Side-chain choices in a nanobody against a Chloroflexota protein

The target is a pyridoxamine 5'-phosphate oxidase N-terminal domain-containing protein from a Chloroflexota bacterium, and the binder is a nanobody (VHH).

Target sequence: MGEGRGLVHARLSPKEKRYLDRVRVCRIGTADRRGRPHVAPLCHAFDARSRTAYVATDGRTARNLRRRRTATLECDDYFEDWGRLRGIVAEVRARIVRRGPELDRAVQLLKKKFKQYRDYEFDDAIALRIKRVTSWGL

Starting nanobody: EVQLVESGGGVVQPGGSLRLSCAASGFTGAIGPMYWYRQAAGIERELIATITASGGANYVDSVKGRFTISRDNSENTMYLQMNSLRAEDTGLYYCARSSIALPGLLYWGQGTLVTVSS

Co-folded model of the target and the binder:
């Protein structure tokens, strides 16, 4: 029973919030000025109170998000038992986060979720505000 | 567009010294760990030194005590000071940096050649 397609609003269920908090690597779909799609993996940290996924990214993904702020975040888990398949697709709006309390919070969340980020010093991050979601199997 | 460019390679005698540089450009958003690798002919690339954004350094045993990795974050440049060079240090030396978005993916420079010959 899929809940996502029947839900028109941007509210996240408790199960969706927990999944976004726990899932490790997602994919982000972006587009350039001409609408050419680009899909790349990324690591996010979720802040449930602001309904925001914080990421760091570079390359084509970063360039696209500076030009078109609308994007799609997709997260899922694969199991050989297909009855266990689960995931979420989220329409998001991107915003660049620079020096200040929001950047400090984003970095705190990223470093807590991914210890590999302890070896980095951040100049900015990207806030992906979740607008609408579709989920399954959660 | 991200780029890593090594320089400073050359021909030296055993016991000599060289200083390699790696200039990074096109990286935004964060200062991340960087790496030196080397590759002798017919052998797989070998990680030899790492440096964190804050300057914490680690080395493989074969270079420890002879090589020093450092960085200048304001210039987006990493260095490798190589002292007491030996013939077995001959090879292509590569600068590398991890993608911040895609764990495990490295951006690579084109390499700079170090030849230690007597």
């Amino acid at each position: 029973m899929g809940e996502g397609r029947g839900l028109v609003h941007a509210r996240l269920s408790p199960k969706e919030k927990r999944y976004l908090d726990r899932v490790r690597v997602c994919r982000i779909g972006t587009a350039d000025r001409r609408g050419r799609p680009h899909v790349a993996p990324l690591c996010h940290a979720f802040d449930a109170r602001s309904r925001t996924a914080y990421v760091a990214t570079d390359g084509r993904t970063a360039r696209n998000l500076r030009r078109r702020r609308t994007a799609t975040l997709e997260c899922d888990d694969y199991f050989e038992d297909w009855g266990r398949l689960r995931g979420i697709v989220a329409e998001v709006r991107a915003r660049i986060v620079r020096r200040g309390p929001e950047l400090d919070r984003a970095v705190q969340l990223l470093k807590k979720k991914f210890k590999q980020y302890r070896d980095y010093e951040f100049d900015d991050a990207i806030a992906l505000r979740i607008k609408r979601v579709t989920s399954w199997g959660l | 567009e991200v780029q890593l460019v090594e320089s400073g390679g050359g021909v030296v005698q055993p016991g000599g010294s060289l200083r390699l540089s790696c200039a990074a450009s096109g990286f935004t958003g964060a200062i991340g760990p960087m790496y030196w690798y080397r590759q002798a002919a017919g052998i797989e690339r070998e990680l030899i030194a790492t440096i964190t954004a804050s300057g914490g350094a680690n080395y493989v045993d074969s270079v420890k005590g002879r090589f020093t990795i450092s960085r200048d974050n304001s210039e987006n440049t990493m260095y490798l000071q190589m002292n007491s060079l030996r013939a077995e240090d001959t090879g292509l030396y590569y600068c590398a940096r991890s993608s911040i978005a895609l764990p495990g993916l490295l951006y690579w420079g084109q390499g700079t050649l170090v030849t230690v010959s007597s």

The site includes an acidic target loop from Asp119 to Asp124, which also carries the aromatic Tyr120 and Phe122. The nanobody's first two binding loops, CDR1 and CDR2, pair with its backbone, while CDR3 also reaches target Pro41 and the stretch from Ala56 to Asp58. Numbering runs sequentially along each chain, with no antibody scheme.

Every complex here is a computer model, and every outcome is a prediction rather than a measurement. Each design is built on, and compared with, the best one so far, called the incumbent. Substitutions are always in the binder.

The first design, Ser99→Gln in CDR3, is predicted to bind more tightly and becomes the incumbent. Serine only grazes target Asp58 and Tyr120, and glutamine only grazes Tyr120, so the contacts do not explain the gain.

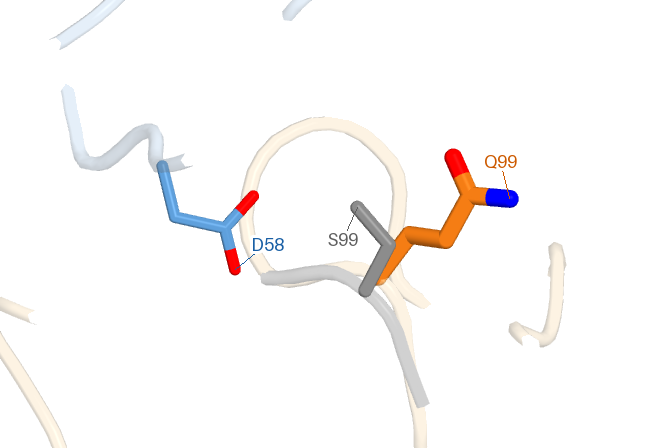
Ser99→Gln near target Asp58, with the old side chain gray, the new one orange and the target blue. Here and below, any dashes link polar atoms that lie close in one sampled model; the text follows the consensus of the predictions, so the two can differ.

Pro33→Asn in CDR1 is predicted to be harmful. Proline rests against target Asp119 and Tyr120, whereas asparagine hardly meets either. Binder Ala53 also loses its backbone hydrogen bond to Asp119 and its packing on Tyr120, and binder Ser98 loses a backbone hydrogen bond to that tyrosine. The rigid proline ring probably supplies packing while holding its neighbors in place.

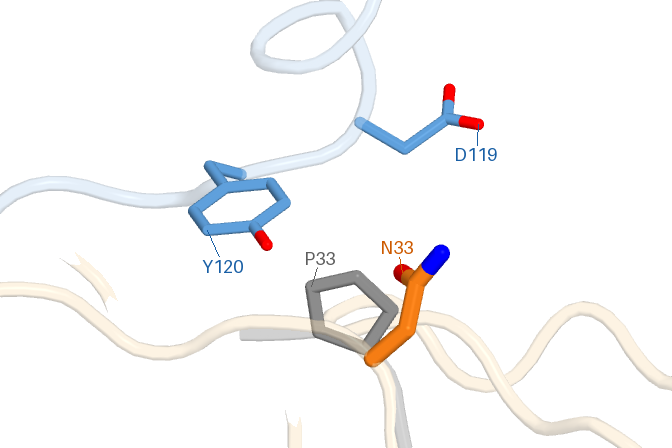
Pro33→Asn beside target Asp119 and Tyr120.

With Ala30→Arg, also in CDR1, the nanobody is predicted to bind more weakly. Alanine lies against target Phe122. Arginine instead forms a salt bridge with target Asp124 and a hydrogen bond to the backbone of target Thr57, but it approaches the like charge of target Arg66, and binder Gly29 loses its backbone bond to Asp124. These costs seem to outweigh the attraction to an acidic loop.

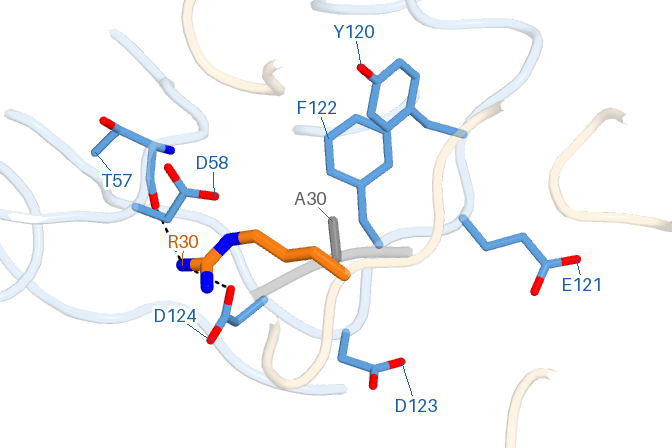
Ala30→Arg with target Thr57, Asp58 and the loop from Tyr120 to Asp124.

Ser98→Ile in CDR3 is predicted to weaken binding. Serine both packs against target Tyr120 and hydrogen-bonds to it, while isoleucine keeps only the packing. In CDR1, Gly29 loses its backbone bonds to target Asp123 and Asp124, and Pro33 its packing on target Asp119. The bulky, branched side chain may push the adjacent binder loop out of position.

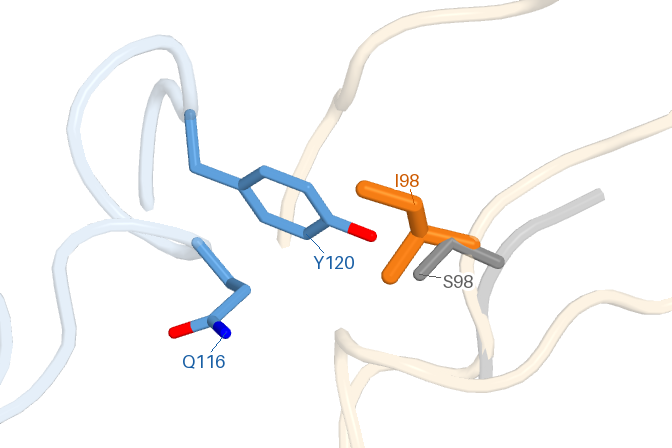
Ser98→Ile near target Gln116 and Tyr120.

Ile31→Val in CDR1 is predicted to be harmless, without improving on the incumbent, so isoleucine stays. Either residue makes a backbone-to-backbone hydrogen bond with target Glu121. Because the contact runs through the main chain, trimming a carbon from the side chain plausibly matters little.

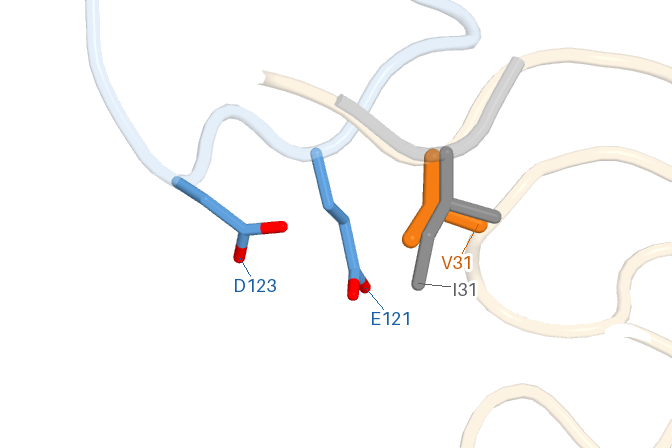
Ile31→Val alongside target Glu121 and Asp123.

At the same position, Ile31→Asp is predicted to be harmful. The backbone bond to target Glu121 survives, but the new carboxylate sits near target Asp123, and binder Ala53 loses its backbone bond to target Asp119. Repulsion is the likely cause: even a residue that binds through its backbone brings its charge to the interface.

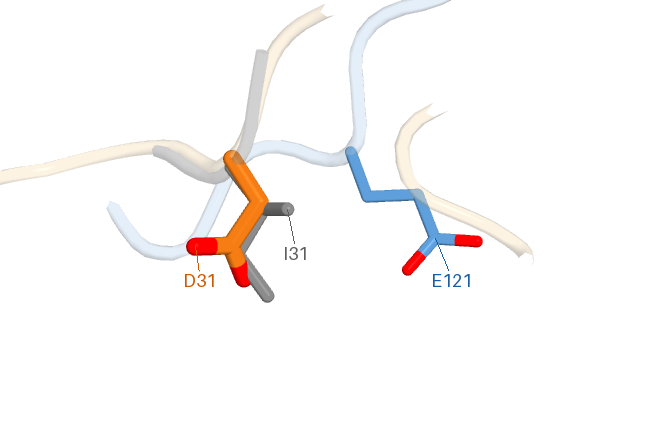
Ile31→Asp next to target Glu121.

The design carrying Gly32→Val in CDR1 is predicted to bind more tightly, and it takes over as the incumbent. Glycine, with no side chain, scarcely reaches target Asp119 and Tyr120, while valine packs against the tyrosine. CDR3 contacts shift around the same target residue: binder Gln99 gains a backbone hydrogen bond and Pro103 gains packing, as Ser98 gives up its hydrogen bonds and Ile100 its packing there. A better nonpolar fit around the ring may account for the gain.

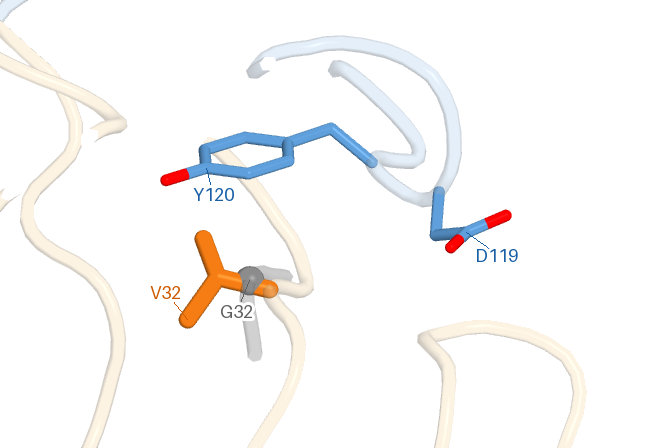
Gly32→Val beside target Asp119 and Tyr120.

Together, Ala30→Leu in CDR1 and Thr52→Asp in CDR2 are predicted to be harmful. Leucine keeps alanine's contact with target Phe122, and aspartate keeps threonine's with target Asp119. Binder Ile31 gains packing on target Glu121, but binder Gly29 loses its backbone bond to target Asp123. Extra bulk at position 30 or an acid facing an acid at 52 could be responsible, and this design cannot separate them.

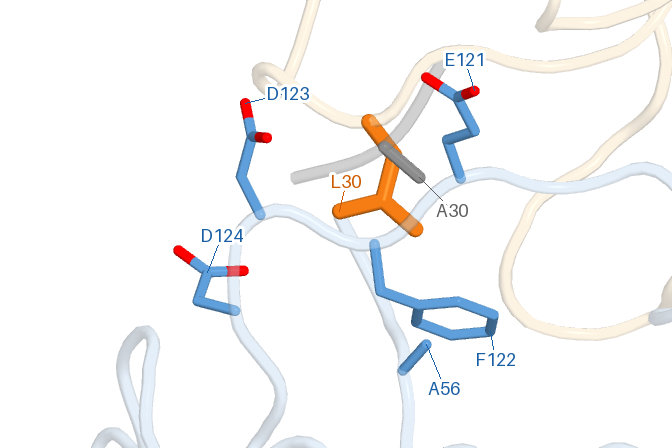
Ala30→Leu with target Ala56 and Glu121 through Asp124.

Combining Pro33→Val in CDR1 with Pro103→Leu in CDR3 gives a design predicted to bind far more weakly. Valine retains packing on target Tyr120 but not Asp119. Pro103 nestles among target Cys43, Gln116, Tyr117 and Tyr120, whereas leucine finds no lasting contact, and binder Ser98 also leaves Tyr120. Target Asp58 gains a salt bridge from binder Arg97 and a hydrogen bond from binder Tyr107, which apparently cannot replace the lost packing.

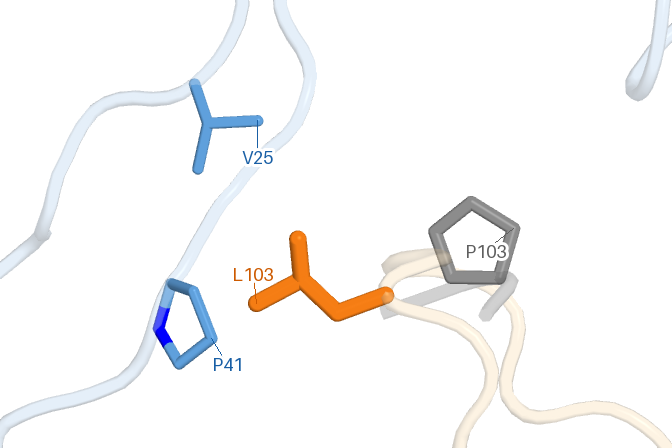
Pro103→Leu with target Val25 and Pro41, the old binder overlaid on the new pose.

Ala101→Phe in CDR3 is predicted to loosen binding. Alanine fits against target Leu42 and Thr57 while its backbone pairs with that of target Cys43. Phenylalanine keeps the pairing and the Thr57 contact but trades Leu42 for target Pro41. The ring may be too large for the space that holds a methyl group.

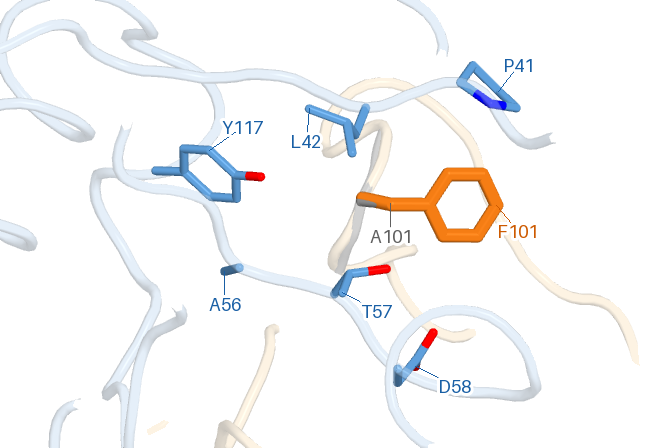
Ala101→Phe among target Pro41, Leu42, Ala56, Thr57, Asp58 and Tyr117.

On its own, Pro103→Leu is predicted to be harmful. Here leucine still meets target Gln116, Tyr117 and Tyr120, but it exchanges target Cys43 for Phe114, and binder Ser98 again loses its packing on Tyr120. Proline's compact ring probably sets a CDR3 shape that leucine cannot reproduce. The penalty is smaller than with Pro33→Val included, which suggests that both substitutions contribute to that larger loss.

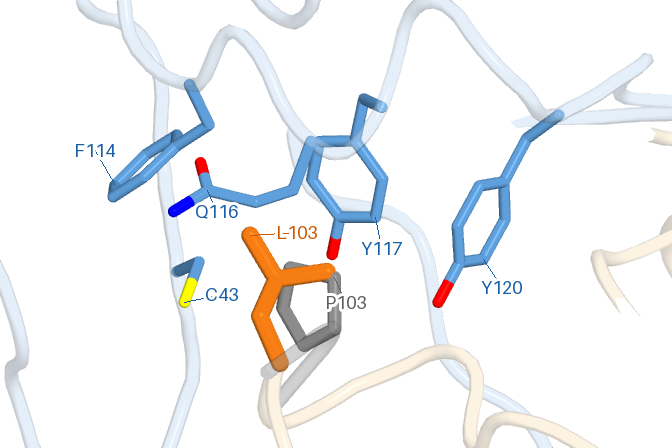
Pro103→Leu among target Cys43, Phe114, Gln116, Tyr117 and Tyr120.

A design with Leu102→Tyr in CDR3 is predicted to bind more weakly. Leucine covers the nonpolar target residues Val25 and Pro41, and tyrosine covers both and adds target Cys43. The contacts give no clear reason for the loss, but they show that touching more of the target need not help.

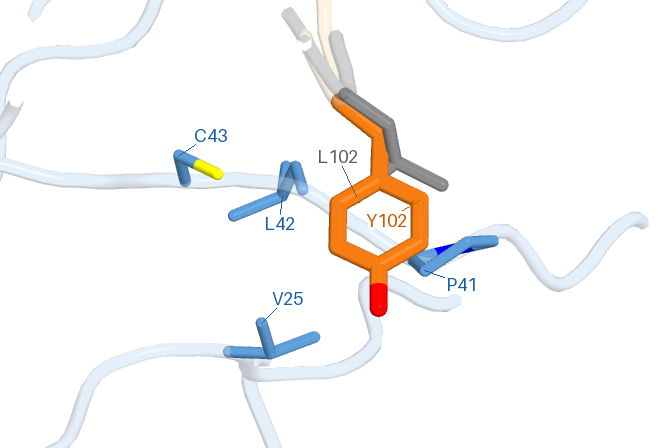
Leu102→Tyr near target Val25, Pro41, Leu42 and Cys43.

Ser98→Ala is predicted to be neutral, and the incumbent keeps its serine. Since Val32 arrived, this CDR3 serine only packs against target Tyr120, and alanine does the same. The hydroxyl looks dispensable here, and the earlier isoleucine result hints that size or branching matters more.

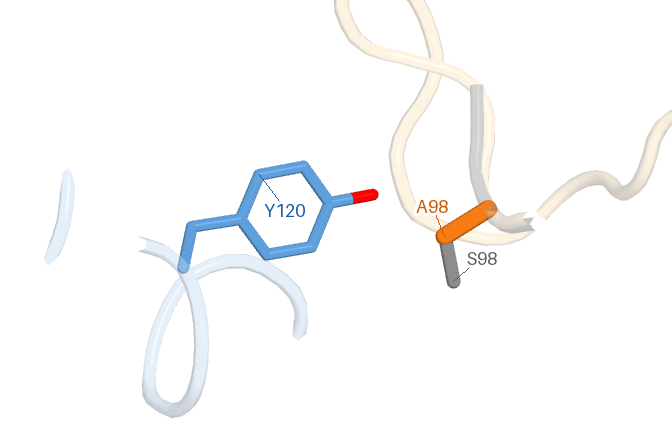
Ser98→Ala beside target Tyr120.

Pairing Pro33→Ala in CDR1 with Ala101→Ser in CDR3 is predicted to be harmful. Ser101 keeps the contacts of the alanine it replaces and adds a backbone hydrogen bond to target Tyr117, while binder Ser98 regains a hydrogen bond to target Tyr120. Ala33, however, leaves target Asp119 and merely brushes Tyr120. Binder Ala53 stops packing on target Tyr120 and Glu121, and its backbone pairing with Asp119 gives way to packing and a different hydrogen bond. The resemblance to Pro33→Asn points to the missing proline, though neither substitution is isolated.

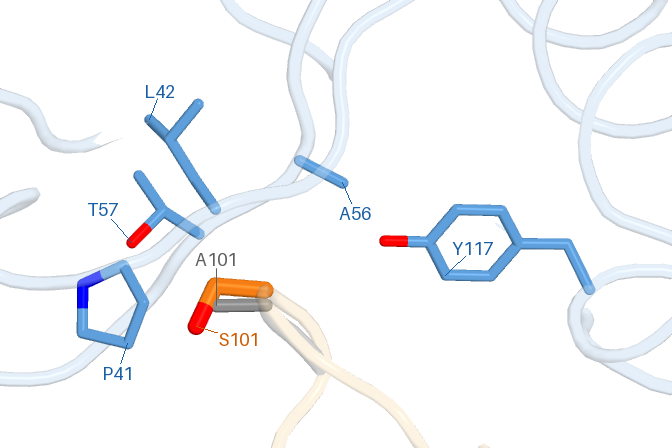
Ala101→Ser among target Pro41, Leu42, Ala56, Thr57 and Tyr117.

Thr52→Ile and Ser54→Ala, both in CDR2, are jointly predicted to be helpful, and both pass into the incumbent. Position 52 still packs against target Asp119, and position 54 still only skims target Glu121, so the contacts leave the gain unexplained. Removing hydroxyl groups might lower the cost of shedding water, but neither substitution can be credited alone.

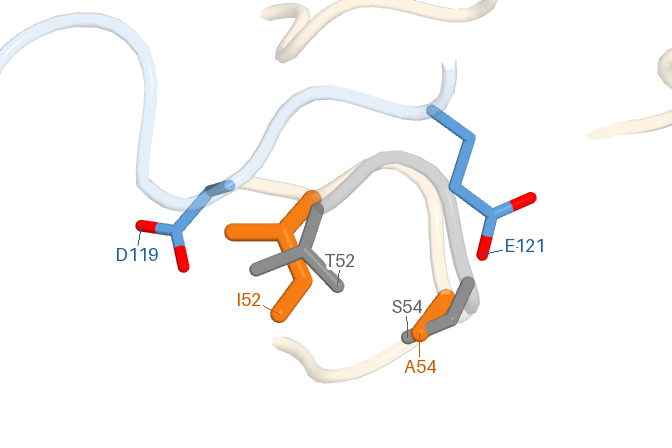
Thr52→Ile and Ser54→Ala near target Asp119 and Glu121.

With Ala53→Pro in CDR2 and Ser98→Asp in CDR3, predicted binding is about unchanged, and the incumbent stands. Proline has no amide hydrogen, and position 53 loses its backbone bond to target Asp119, packing on target Asp119 and Glu121 instead of Tyr120 and Glu121. Asp98 adds a hydrogen bond to its packing on Tyr120. Binder Arg97 and Tyr107 engage target Asp58, while binder Pro33 loses its Asp119 contact and Gln99 its bond to Tyr120. Gains and losses appear to cancel.

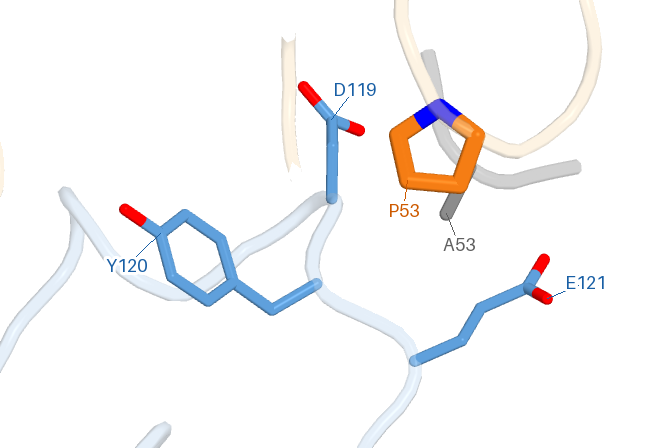
Ala53→Pro beside target Asp119, Tyr120 and Glu121.

Ala101→Glu in CDR3 yields a design predicted to bind more weakly. Glutamate preserves alanine's contacts and adds hydrogen bonds to target Thr57 and the backbone of target Asp58. It also brings its negative charge close to that aspartate. Repulsion, perhaps with the cost of confining a larger, charged group, likely outweighs the new bonds.

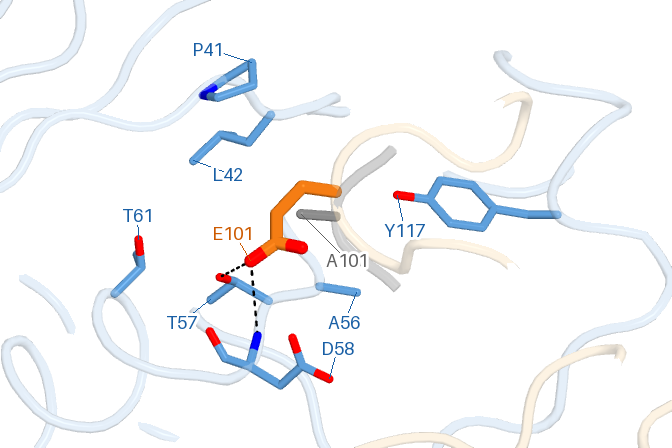
Ala101→Glu with target residues including Leu42, Thr57, Asp58 and Thr61.

Pro103→Tyr in CDR3 is predicted to be very harmful. Proline's contacts with target Cys43, Gln116, Tyr117 and Tyr120 all disappear, and tyrosine lies against target Pro41 instead. Binder Ser98 loses its packing on Tyr120, although binder Arg97 gains a salt bridge with target Asp58. As with leucine, a larger residue without proline's backbone constraint seems to fit this site poorly.

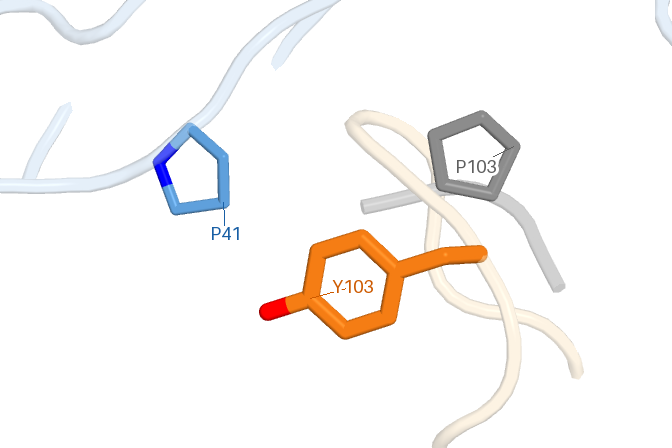
Pro103→Tyr with target Pro41, the old binder overlaid on the new pose.

The best design overall carries Gly32→Val, Thr52→Ile, Ser54→Ala and Ser99→Gln. It is predicted to bind far more tightly than the starting nanobody, and its interface is modeled with confidence.

Final nanobody: EVQLVESGGGVVQPGGSLRLSCAASGFTGAIVPMYWYRQAAGIERELIATIIAAGGANYVDSVKGRFTISRDNSENTMYLQMNSLRAEDTGLYYCARSQIALPGLLYWGQGTLVTVSS

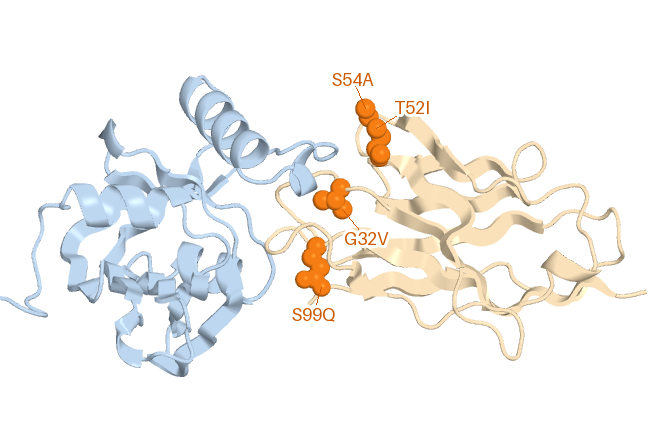
The whole final complex, with the target pale blue, the binder pale orange and the side chains that differ from the start as orange spheres.

The predictions favor a binder that holds the target's acidic loop by its backbone and surrounds target Tyr120 with compact, mostly nonpolar side chains. Binder Gly29, Ile31 and Ala53 supply the backbone pairing, Ala30 covers target Phe122, and binder Val32, Pro33 and Pro103 pack around the tyrosine. Valine serves as well as isoleucine at binder position 31, and alanine as well as serine at 98. Gln99 and the Ile52 and Ala54 pair are also favored, for less clear reasons.

Across the rest of the site, the predictions favor an aliphatic CDR3: Ile100 against target Ala56 to Asp58, a small Ala101 paired with the backbone of target Cys43, and Leu102 over target Val25 and Pro41. They disfavor replacing binder Pro33 or Pro103, placing acids at 31 or 101 near the target's aspartates, and introducing the larger Arg30, Ile98, Phe101 or Tyr102. Against this target, an added salt bridge or hydrogen bond is often predicted not to repay a disturbed fit.